# Side-chain chemistry at a nanobody interface with a putative Se/S carrier protein

This site asks a binder to cover nonpolar side chains while satisfying the polar and charged groups among them, which are costly to remove from water. The target is a putative Se/S carrier protein-like domain-containing protein from Bacillota, possibly a single domain of it. All structures and binding effects described here are computed, not measured.

Target sequence: MRAKRPYIVLSFRTTVEAMAWEKHCEAERIPGRLIPLPRELSAGCGLAWRMPPEDWQLWQSRIDPAAYDAAAVVEQ

Starting nanobody: DVQLVESGGGLVQAGGSLRLSCAASGFTFGSAYDYWGRQAPGKGREWVSGIWVNGGNTAYASSVKGRFTISRDNAKNTLYLQMNNLKPEDTALYYCAKITLGQFLSLYWGQGTQVTVSS

Folding the sequences together gives this model.
């Protein structure tokens, strides 16, 4: 059993966008992984990218805001 | 200038209590989520407890649940951590963190306050 903890979660407008984001992160070694879109988020496709907040802070300058729809804090 | 300043740390015997404070100043944007983390010597950072600014829901790491209580005083823009029944394994640098709402989500951390629990 794991305790909840905060994550930064990126939503995407389409599944193609989410999968392109995953491939980009693998190539650039940006931390995180695809997850099903959390219930707390009301918009976007059915996939989201989850990463720890500390990694978000370190890599945020390499993340193009146009590549995702929205960013939010979610406990998981 | 944004600033997070922790206080209330110190040396305490096992079973004791401490109350940590985190005063926030200089922020021009609202917070979504505040939390306490800690870092023991030679270990990575560990999330301890968080509180949602909207609605006030709280969460705790399993290692501290039932012993620690997070709270906010919105009027004073201050985050608190009440730590009871302290154990030697709670020894760490405790820092507060704020995830803010702006054009982008931004994470800010304070410098931390040392908590040392002797047996």
């Amino acid at each position: 059993m794991r305790a909840k903890r905060p994550y930064i979660v990126l939503s995407f407008r389409t599944t193609v966008e989410a999968m392109a984001w995953e491939k980009h992160c693998e190539a650039e070694r940006i931390p995180g992984r695809l997850i099903p879109l959390p219930r707390e988020l009301s918009a976007g496709c059915g996939l989201a990218w989850r990463m720890p907040p500390e990694d978000w802070q370190l890599w945020q300058s390499r993340i193009d805001p146009a590549a995702y729809d929205a960013a939010a804090v979610v406990e998981q | 200038d944004v600033q997070l300043v922790e206080s209330g740390g110190g040396l305490v015997q096992a079973g004791g209590s401490l109350r940590l404070s985190c005063a926030a100043s200089g922020f021009t944007f609202g917070s979504a989520y505040d939390y306490w983390g800690r870092q023991a010597p030679g270990k990575g950072r560990e999330w301890v407890s968080g509180i949602w600014v909207n609605g006030g829901n709280t969460a705790y790491a399993s290692s501290v649940k039932g012993r620690f209580t997070i709270s906010r005083d919105n009027a004073k823009n201050t985050l608190y951590l009440q730590m009871n029944n302290l154990k030697p394994e709670d020894t760490a640098l405790y820092y507060c963190a704020k995830i803010t709402l702006g054009q982008f989500l931004s994470l800010y951390w304070g410098q931390g306050t040392q908590v040392t629990v002797s047996s």

Numbering is sequential along each chain and follows no antibody scheme. Initially, binder Y33, W47 and W52 lie around target P6, V73 and E75, while the binder's CDR3 loop spans strand and helix residues. Each design modifies the incumbent, the best design so far, and substitutions carry forward only when it is replaced.

## Design 1

N changes to S at positions 54 and 57, CDR2 sites without steady contacts, and L to T at position 107 in CDR3. L107 rests against target P53 and Q57, with a backbone hydrogen bond to Q57. Computed binding goes down. No reliable pose emerges, leaving the cause unclear.

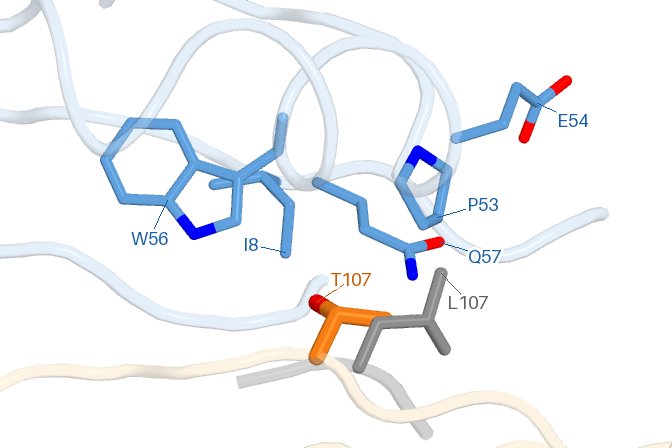
L to T at position 107 near target P53, W56 and Q57, with the old side chain gray, the new one orange and target residues blue. These views use one predicted model apiece and draw its polar contacts as dashes; the discussion ignores those that don't recur across predictions.

## Design 2

CDR3 receives Q to R at position 103, F to H at 104 and S to P at 106. Of the old residues, only F104 has a steady contact, with target P65. Predicted affinity increases, and this design becomes the incumbent.

H104 still meets target P65, hydrogen-bonds to Y68 and forms backbone hydrogen bonds with W56 and Q60. R103 and P106 only graze the target. Binder I99 gains target I8, while L105 loses its backbone bond to target Q60. Histidine may help by combining a flat ring with polar atoms, and proline may stiffen the loop, but neither effect is isolated.

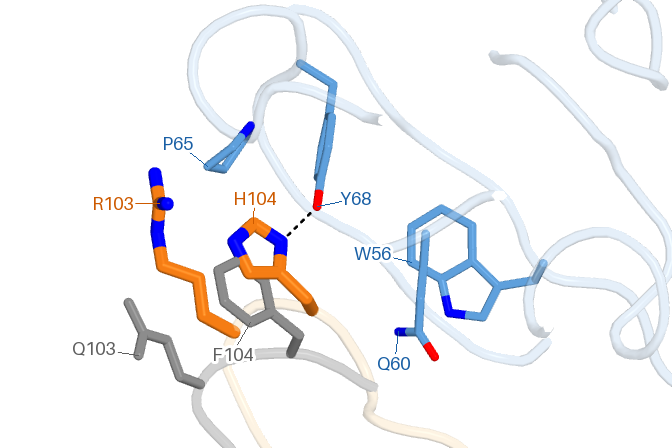
F to H at position 104 and Q to R at 103, with target W56, Q60, P65 and Y68.

## Design 3

The substitutions are G to S at position 30 in CDR1, W to N at 52 in CDR2 and L to S at 107. G30 lacks steady contacts, W52 covers target V73 and hydrogen-bonds to E75, and L107 meets target P53 and Q57. The design ranks lower.

S107 hydrogen-bonds to target Q60, but N52 hardly reaches target E75. Binder Y33 also loses E75, and binder W47 trades target P6 for E54, suggesting that the nanobody shifts.

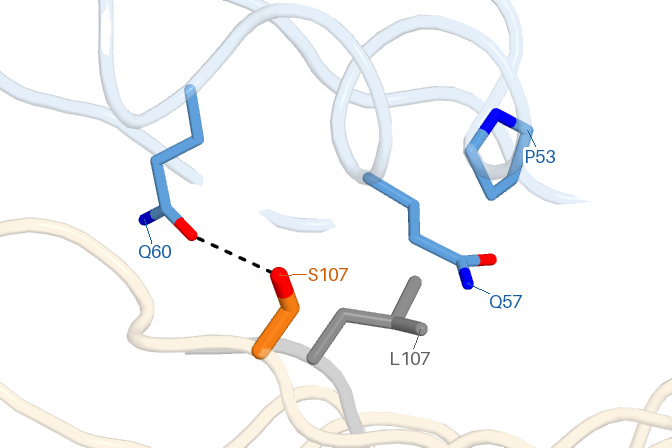
L to S at position 107, with target P53, Q57 and Q60.

## Design 4

R to W at position 103 and P to K at 106 replace light contacts, the first with target P65, Y68 and A71, the second with Q60. Predicted affinity decreases sharply. The pose is uncertain, but added bulk or the loss of proline's rigidity could disturb CDR3.

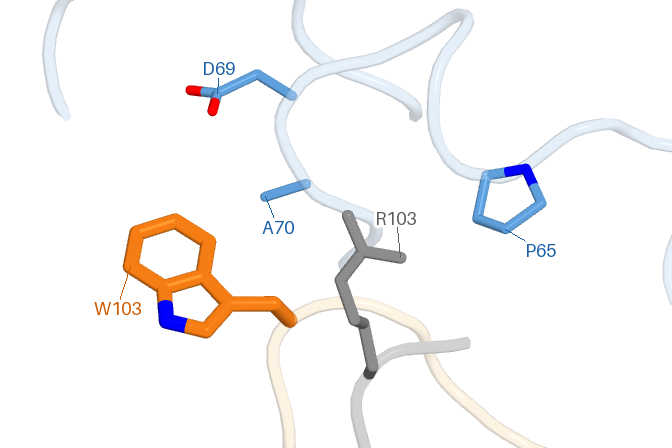
R to W at position 103, with target P65, D69 and A70.

## Design 5

L becomes Y at position 105 and F at 107. L105 contacts target A71 and A72 and forms a backbone hydrogen bond with W56, while L107 lies against target P53 and Q57. Computed binding goes down steeply, with no dependable pose. One or both rings may be too large for the space leucine occupies.

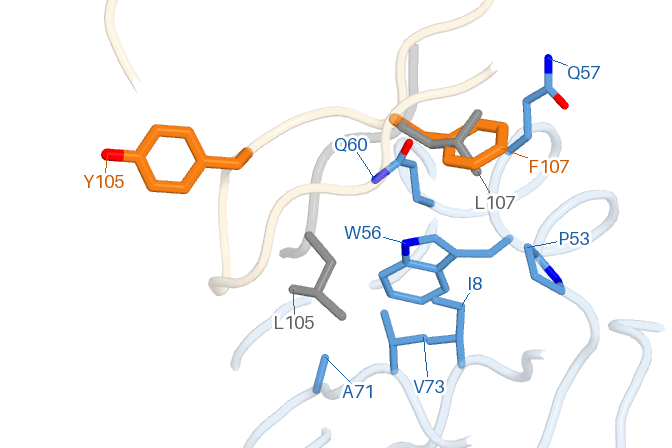
L to Y at position 105 and L to F at 107, laid onto the incumbent's pose near target I8, P53, W56 and A71.

## Design 6

W to N at position 52 accompanies H to I at 104. The tryptophan contacts target V73 and E75, and the histidine target W56, Q60, P65 and Y68. The pair is predicted to weaken binding.

N52 makes no lasting contact, I104 keeps only the backbone bond to target W56, and binder I99 loses target I8. Losses at either position could account for the result.

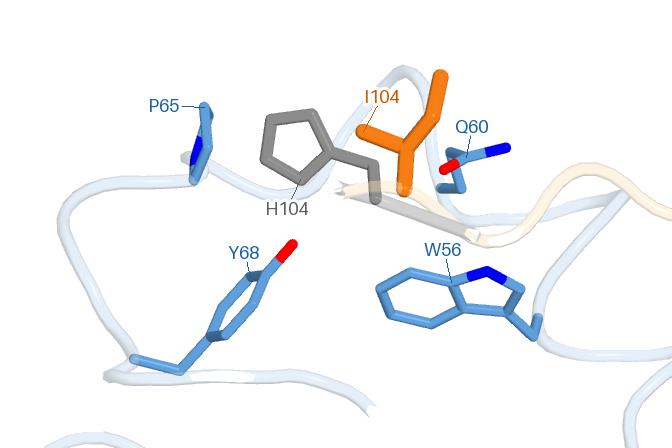
H to I at position 104, with target W56, Q60, P65 and Y68.

## Design 7

This design combines Y to N at position 33 in CDR1 with R to L at 103. Y33 lies against target P6, V73 and E75 and hydrogen-bonds to E75, whereas R103 only brushes the target. It ranks far lower and cannot be placed reliably. Asparagine probably lacks tyrosine's reach and surface, though losing arginine may also matter.

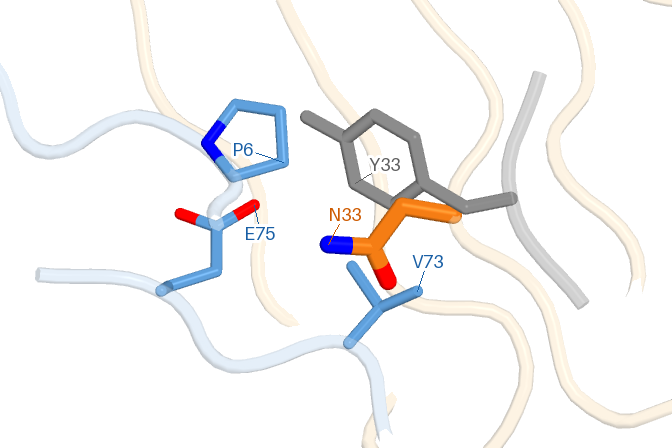
Y to N at position 33, with target P6, V73 and E75.

## Design 8

Y to R at position 33 replaces the same ring beside target P6, V73 and E75, and R to Y at 103 alters the light contact near target P65. Predicted affinity decreases greatly, and the pose is unresolved. Arginine could in principle pair with target E75, but may be a poor replacement for ring packing.

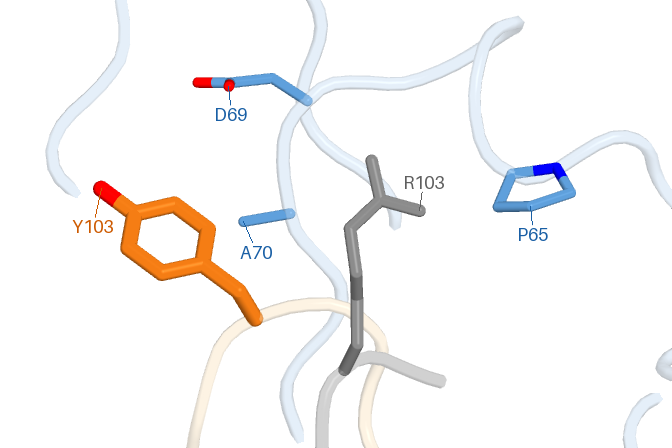
R to Y at position 103, with target P65, D69 and A70.

## Design 9

W to N at position 52 removes the ring on target V73 and E75, and H to N at 104 removes the ring beside target P65 and Y68. Computed binding goes down. No trustworthy pose results; small amides may retain hydrogen-bonding ability while covering too little surface.

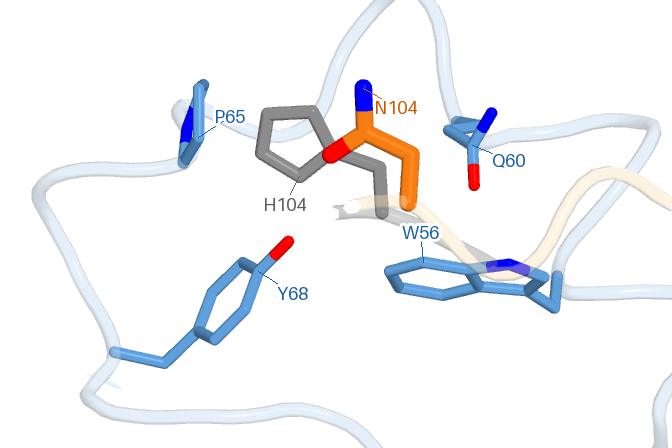
H to N at position 104, with target W56, Q60, P65 and Y68.

## Design 10

CDR3 takes I to L at position 99, L to K at 105 and L to I at 107. On the target, the old residues respectively touch I8, P53 and V73; W56, A71 and A72; and P53 and Q57. The combination is predicted to weaken binding greatly. A lysine charge on nonpolar surface is a plausible cause, but no reliable pose confirms it.

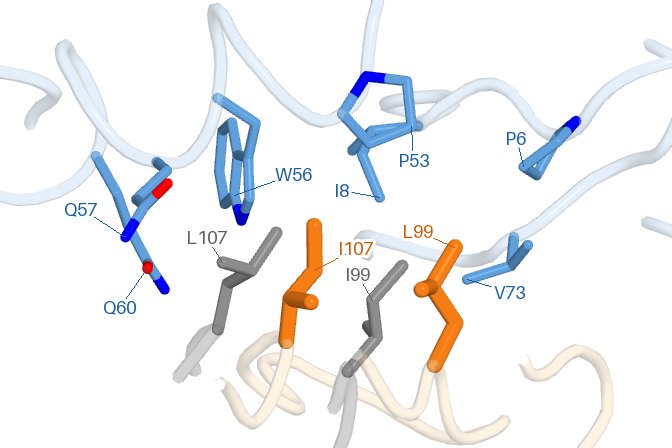
I to L at position 99 and L to I at 107, with target I8, P53, Q57 and V73.

## Design 11

Y changes to F at positions 33 and 35 in CDR1, and R to Q at 103. Y33 hydrogen-bonds to target E75, Y35 contacts target P53, and R103 skims the surface. The design ranks lower.

Both rings keep their nonpolar contacts, but F33 and binder W52 no longer hydrogen-bond to target E75. Q103 has no steady partner, binder I99 loses target I8 and P53, and binder Y95 gains target Q57. The pattern suggests a role for the Y33 hydroxyl without isolating it.

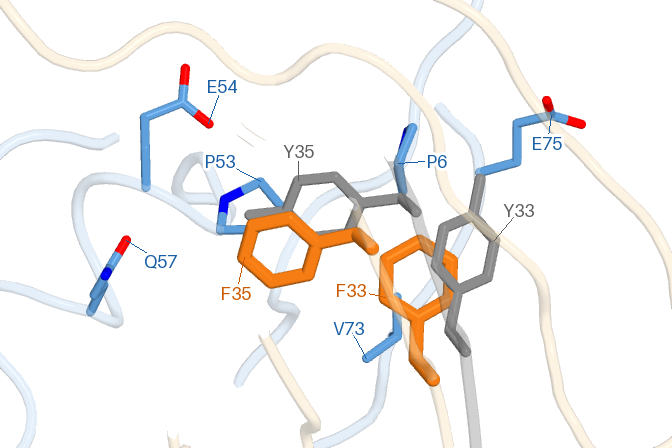
Y to F at positions 33 and 35, with target P6, P53, V73 and E75.

## Design 12

W to Y at position 52 joins I to Q at 99. Both old residues touch target V73, with the tryptophan also reaching E75 and the isoleucine I8 and P53. Computed binding goes down sharply, leaving the pose in doubt. Glutamine may be too polar for this patch, and the smaller ring may add to the cost.

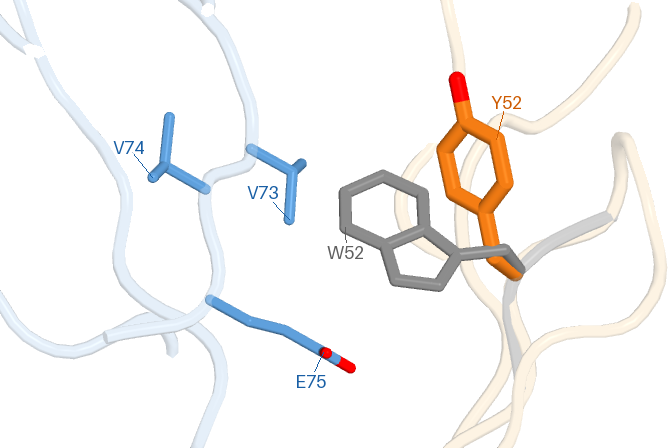
W to Y at position 52, laid onto the incumbent's pose beside target V73, V74 and E75.

## Design 13

Y to D at position 33 and W to R at 52 replace rings that both contact target V73 and hydrogen-bond to E75. Predicted affinity decreases steeply. Without a dependable pose, lost aromatic packing and repulsion between aspartate and target E75 remain plausible explanations.

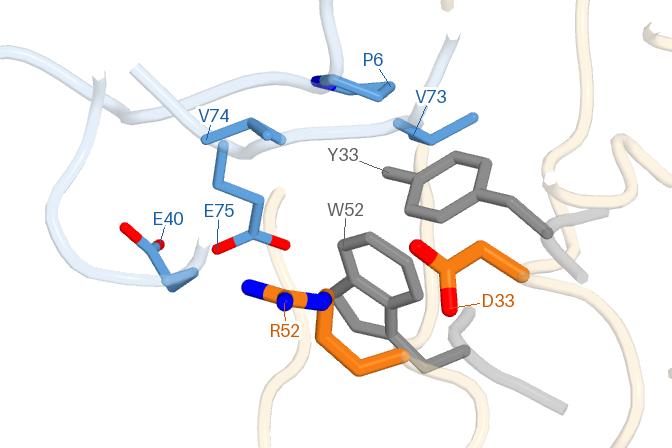
W to R at position 52 and Y to D at 33, with target P6, V73 and E75.

## Design 14

H to F at position 104 restores the starting residue, alongside L to T at 107. H104 hydrogen-bonds with target W56, Q60 and Y68, and L107 contacts target P53 and Q57. This design ranks far lower, and its placement is uncertain. Phenylalanine cannot make histidine's side-chain hydrogen bond, which may contribute, as may the threonine.

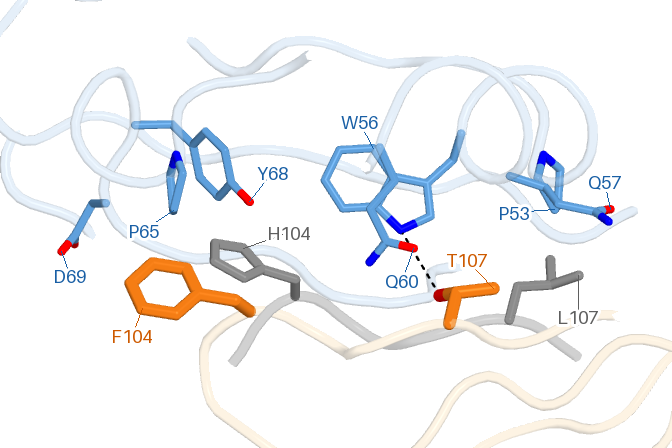
H to F at position 104 and L to T at 107, with target P53, Q57, P65 and Y68.

## Design 15

I to W at position 99 enlarges the residue against target I8, P53 and V73, while R to W at 103 changes the one brushing target P65. Together they are predicted to weaken binding severely. No convincing pose emerges, and crowding at either position is possible.

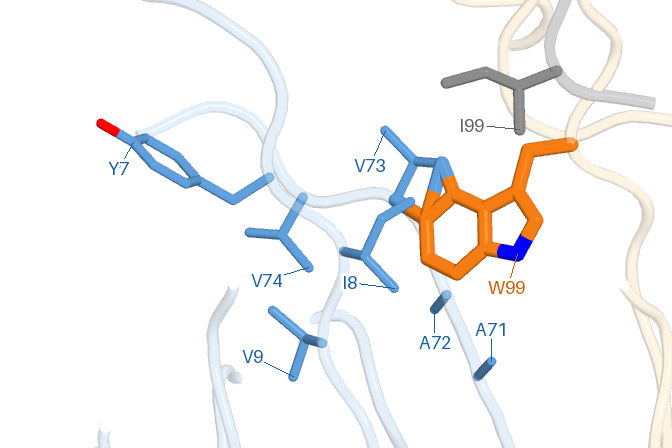
I to W at position 99, with target I8, A71, A72 and V73.

## Design 16

V to T at position 53, a CDR2 site without steady contacts, accompanies L to S at 107, where leucine meets target P53 and Q57. Computed binding goes up, making this the incumbent.

T53 remains unengaged, while S107 hydrogen-bonds to target W56 and forms a backbone bond with Q60. Binder L101, H104 and L105 gain packing with target V73, Y68 and I8, respectively. Binder Y33 loses packing with target E75, and H104 its backbone bond to target W56. CDR3 appears to resettle favorably. Serine also occurs in design 3, where losing W52 may have masked a benefit, although T53 could contribute here.

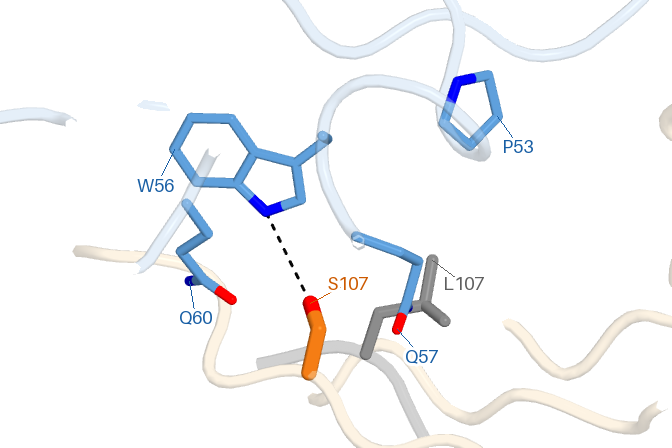
L to S at position 107, with target P53, W56, Q57 and Q60.

## Design 17

A changes to S at position 59 in CDR2, and S to I at 107. A59 grazes target K4 and E75, while S107 bonds with target W56 and Q60. The pair is predicted to strengthen binding and is carried forward.

S59 hydrogen-bonds to target E75, which binder W52 releases and Y33 again packs against. I107 covers target P53 and W56, with a backbone bond to Q57. Binder Y35 moves from target P53 to P6, and binder W47 gains target K4. The new hydroxyl, the nonpolar packing or both may help. Isoleucine's acceptance here suggests that design 10 suffers mainly from its other substitutions.

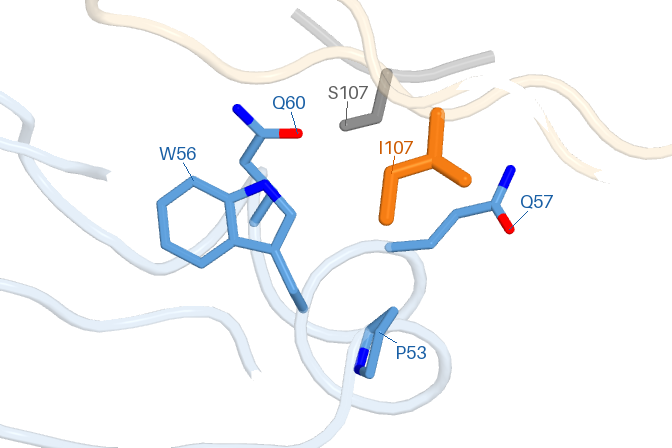
S to I at position 107, with target P53, W56, Q57 and Q60.

## Design 18

The substitutions are W to N at position 52, H to I at 104 and P to K at 106. W52 now contacts target V73, H104 meets target P65 and Q60, and P106 has no steady partner. Predicted affinity decreases.

I104 retains target P65 but lacks the backbone bond to Q60, and neither N52 nor K106 holds a contact. These losses probably outweigh new packing between binder W47 and target E75.

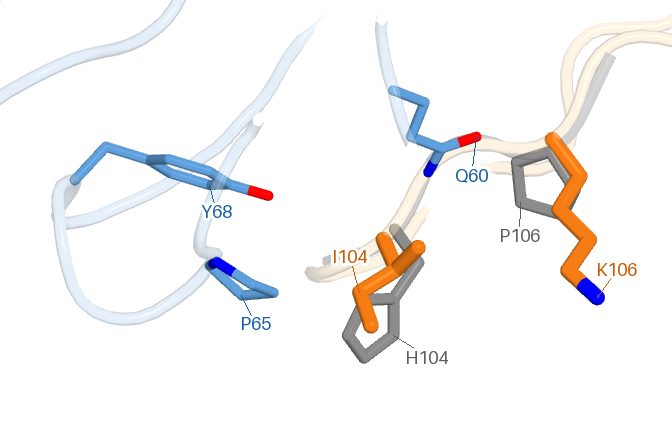
H to I at position 104 and P to K at 106, with target Q60, P65 and Y68.

## What the target favors

Design 17 is the overall best and ranks far higher than the start, with a confidently modelled interface. It carries T53, S59, R103, H104, P106 and I107.

Final nanobody: DVQLVESGGGLVQAGGSLRLSCAASGFTFGSAYDYWGRQAPGKGREWVSGIWTNGGNTSYASSVKGRFTISRDNAKNTLYLQMNNLKPEDTALYYCAKITLGRHLPIYWGQGTQVTVSS

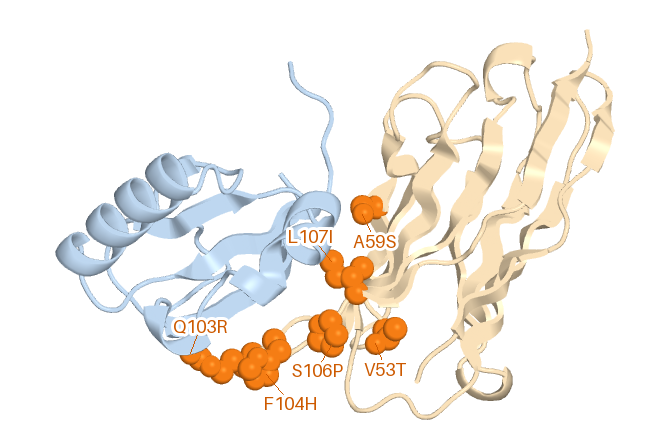
The final complex, with the target pale blue, the binder pale orange and side chains that differ from the start as orange spheres.

The predictions favor medium-sized aliphatic side chains at the center: binder I99 on target I8, P53 and V73, and binder L105 on target I8, W56 and A71 to V73. Position 107 accommodates serine, but the best design places isoleucine against target P53 and W56. Binder aromatics Y33, Y35, W47 and W52 cover the region around target P6 and V73, and framework W109 meets target E54 and Q57.

At the edges, the predictions favor hydrogen-bonding groups. The binder hydroxyls of Y33 and S59 suit target E75, histidine at 104 sits by target Q60 and P65, and R103 bonds to the target backbone at P65, Y68 and D69. Proline at 106 may support this loop shape.

The predictions disfavor designs that remove the rings at binder positions 33 or 52, replace R103 or H104, or put bulky, polar or charged groups at 99 or 105. Because every design combines substitutions, these preferences for individual positions remain inferences.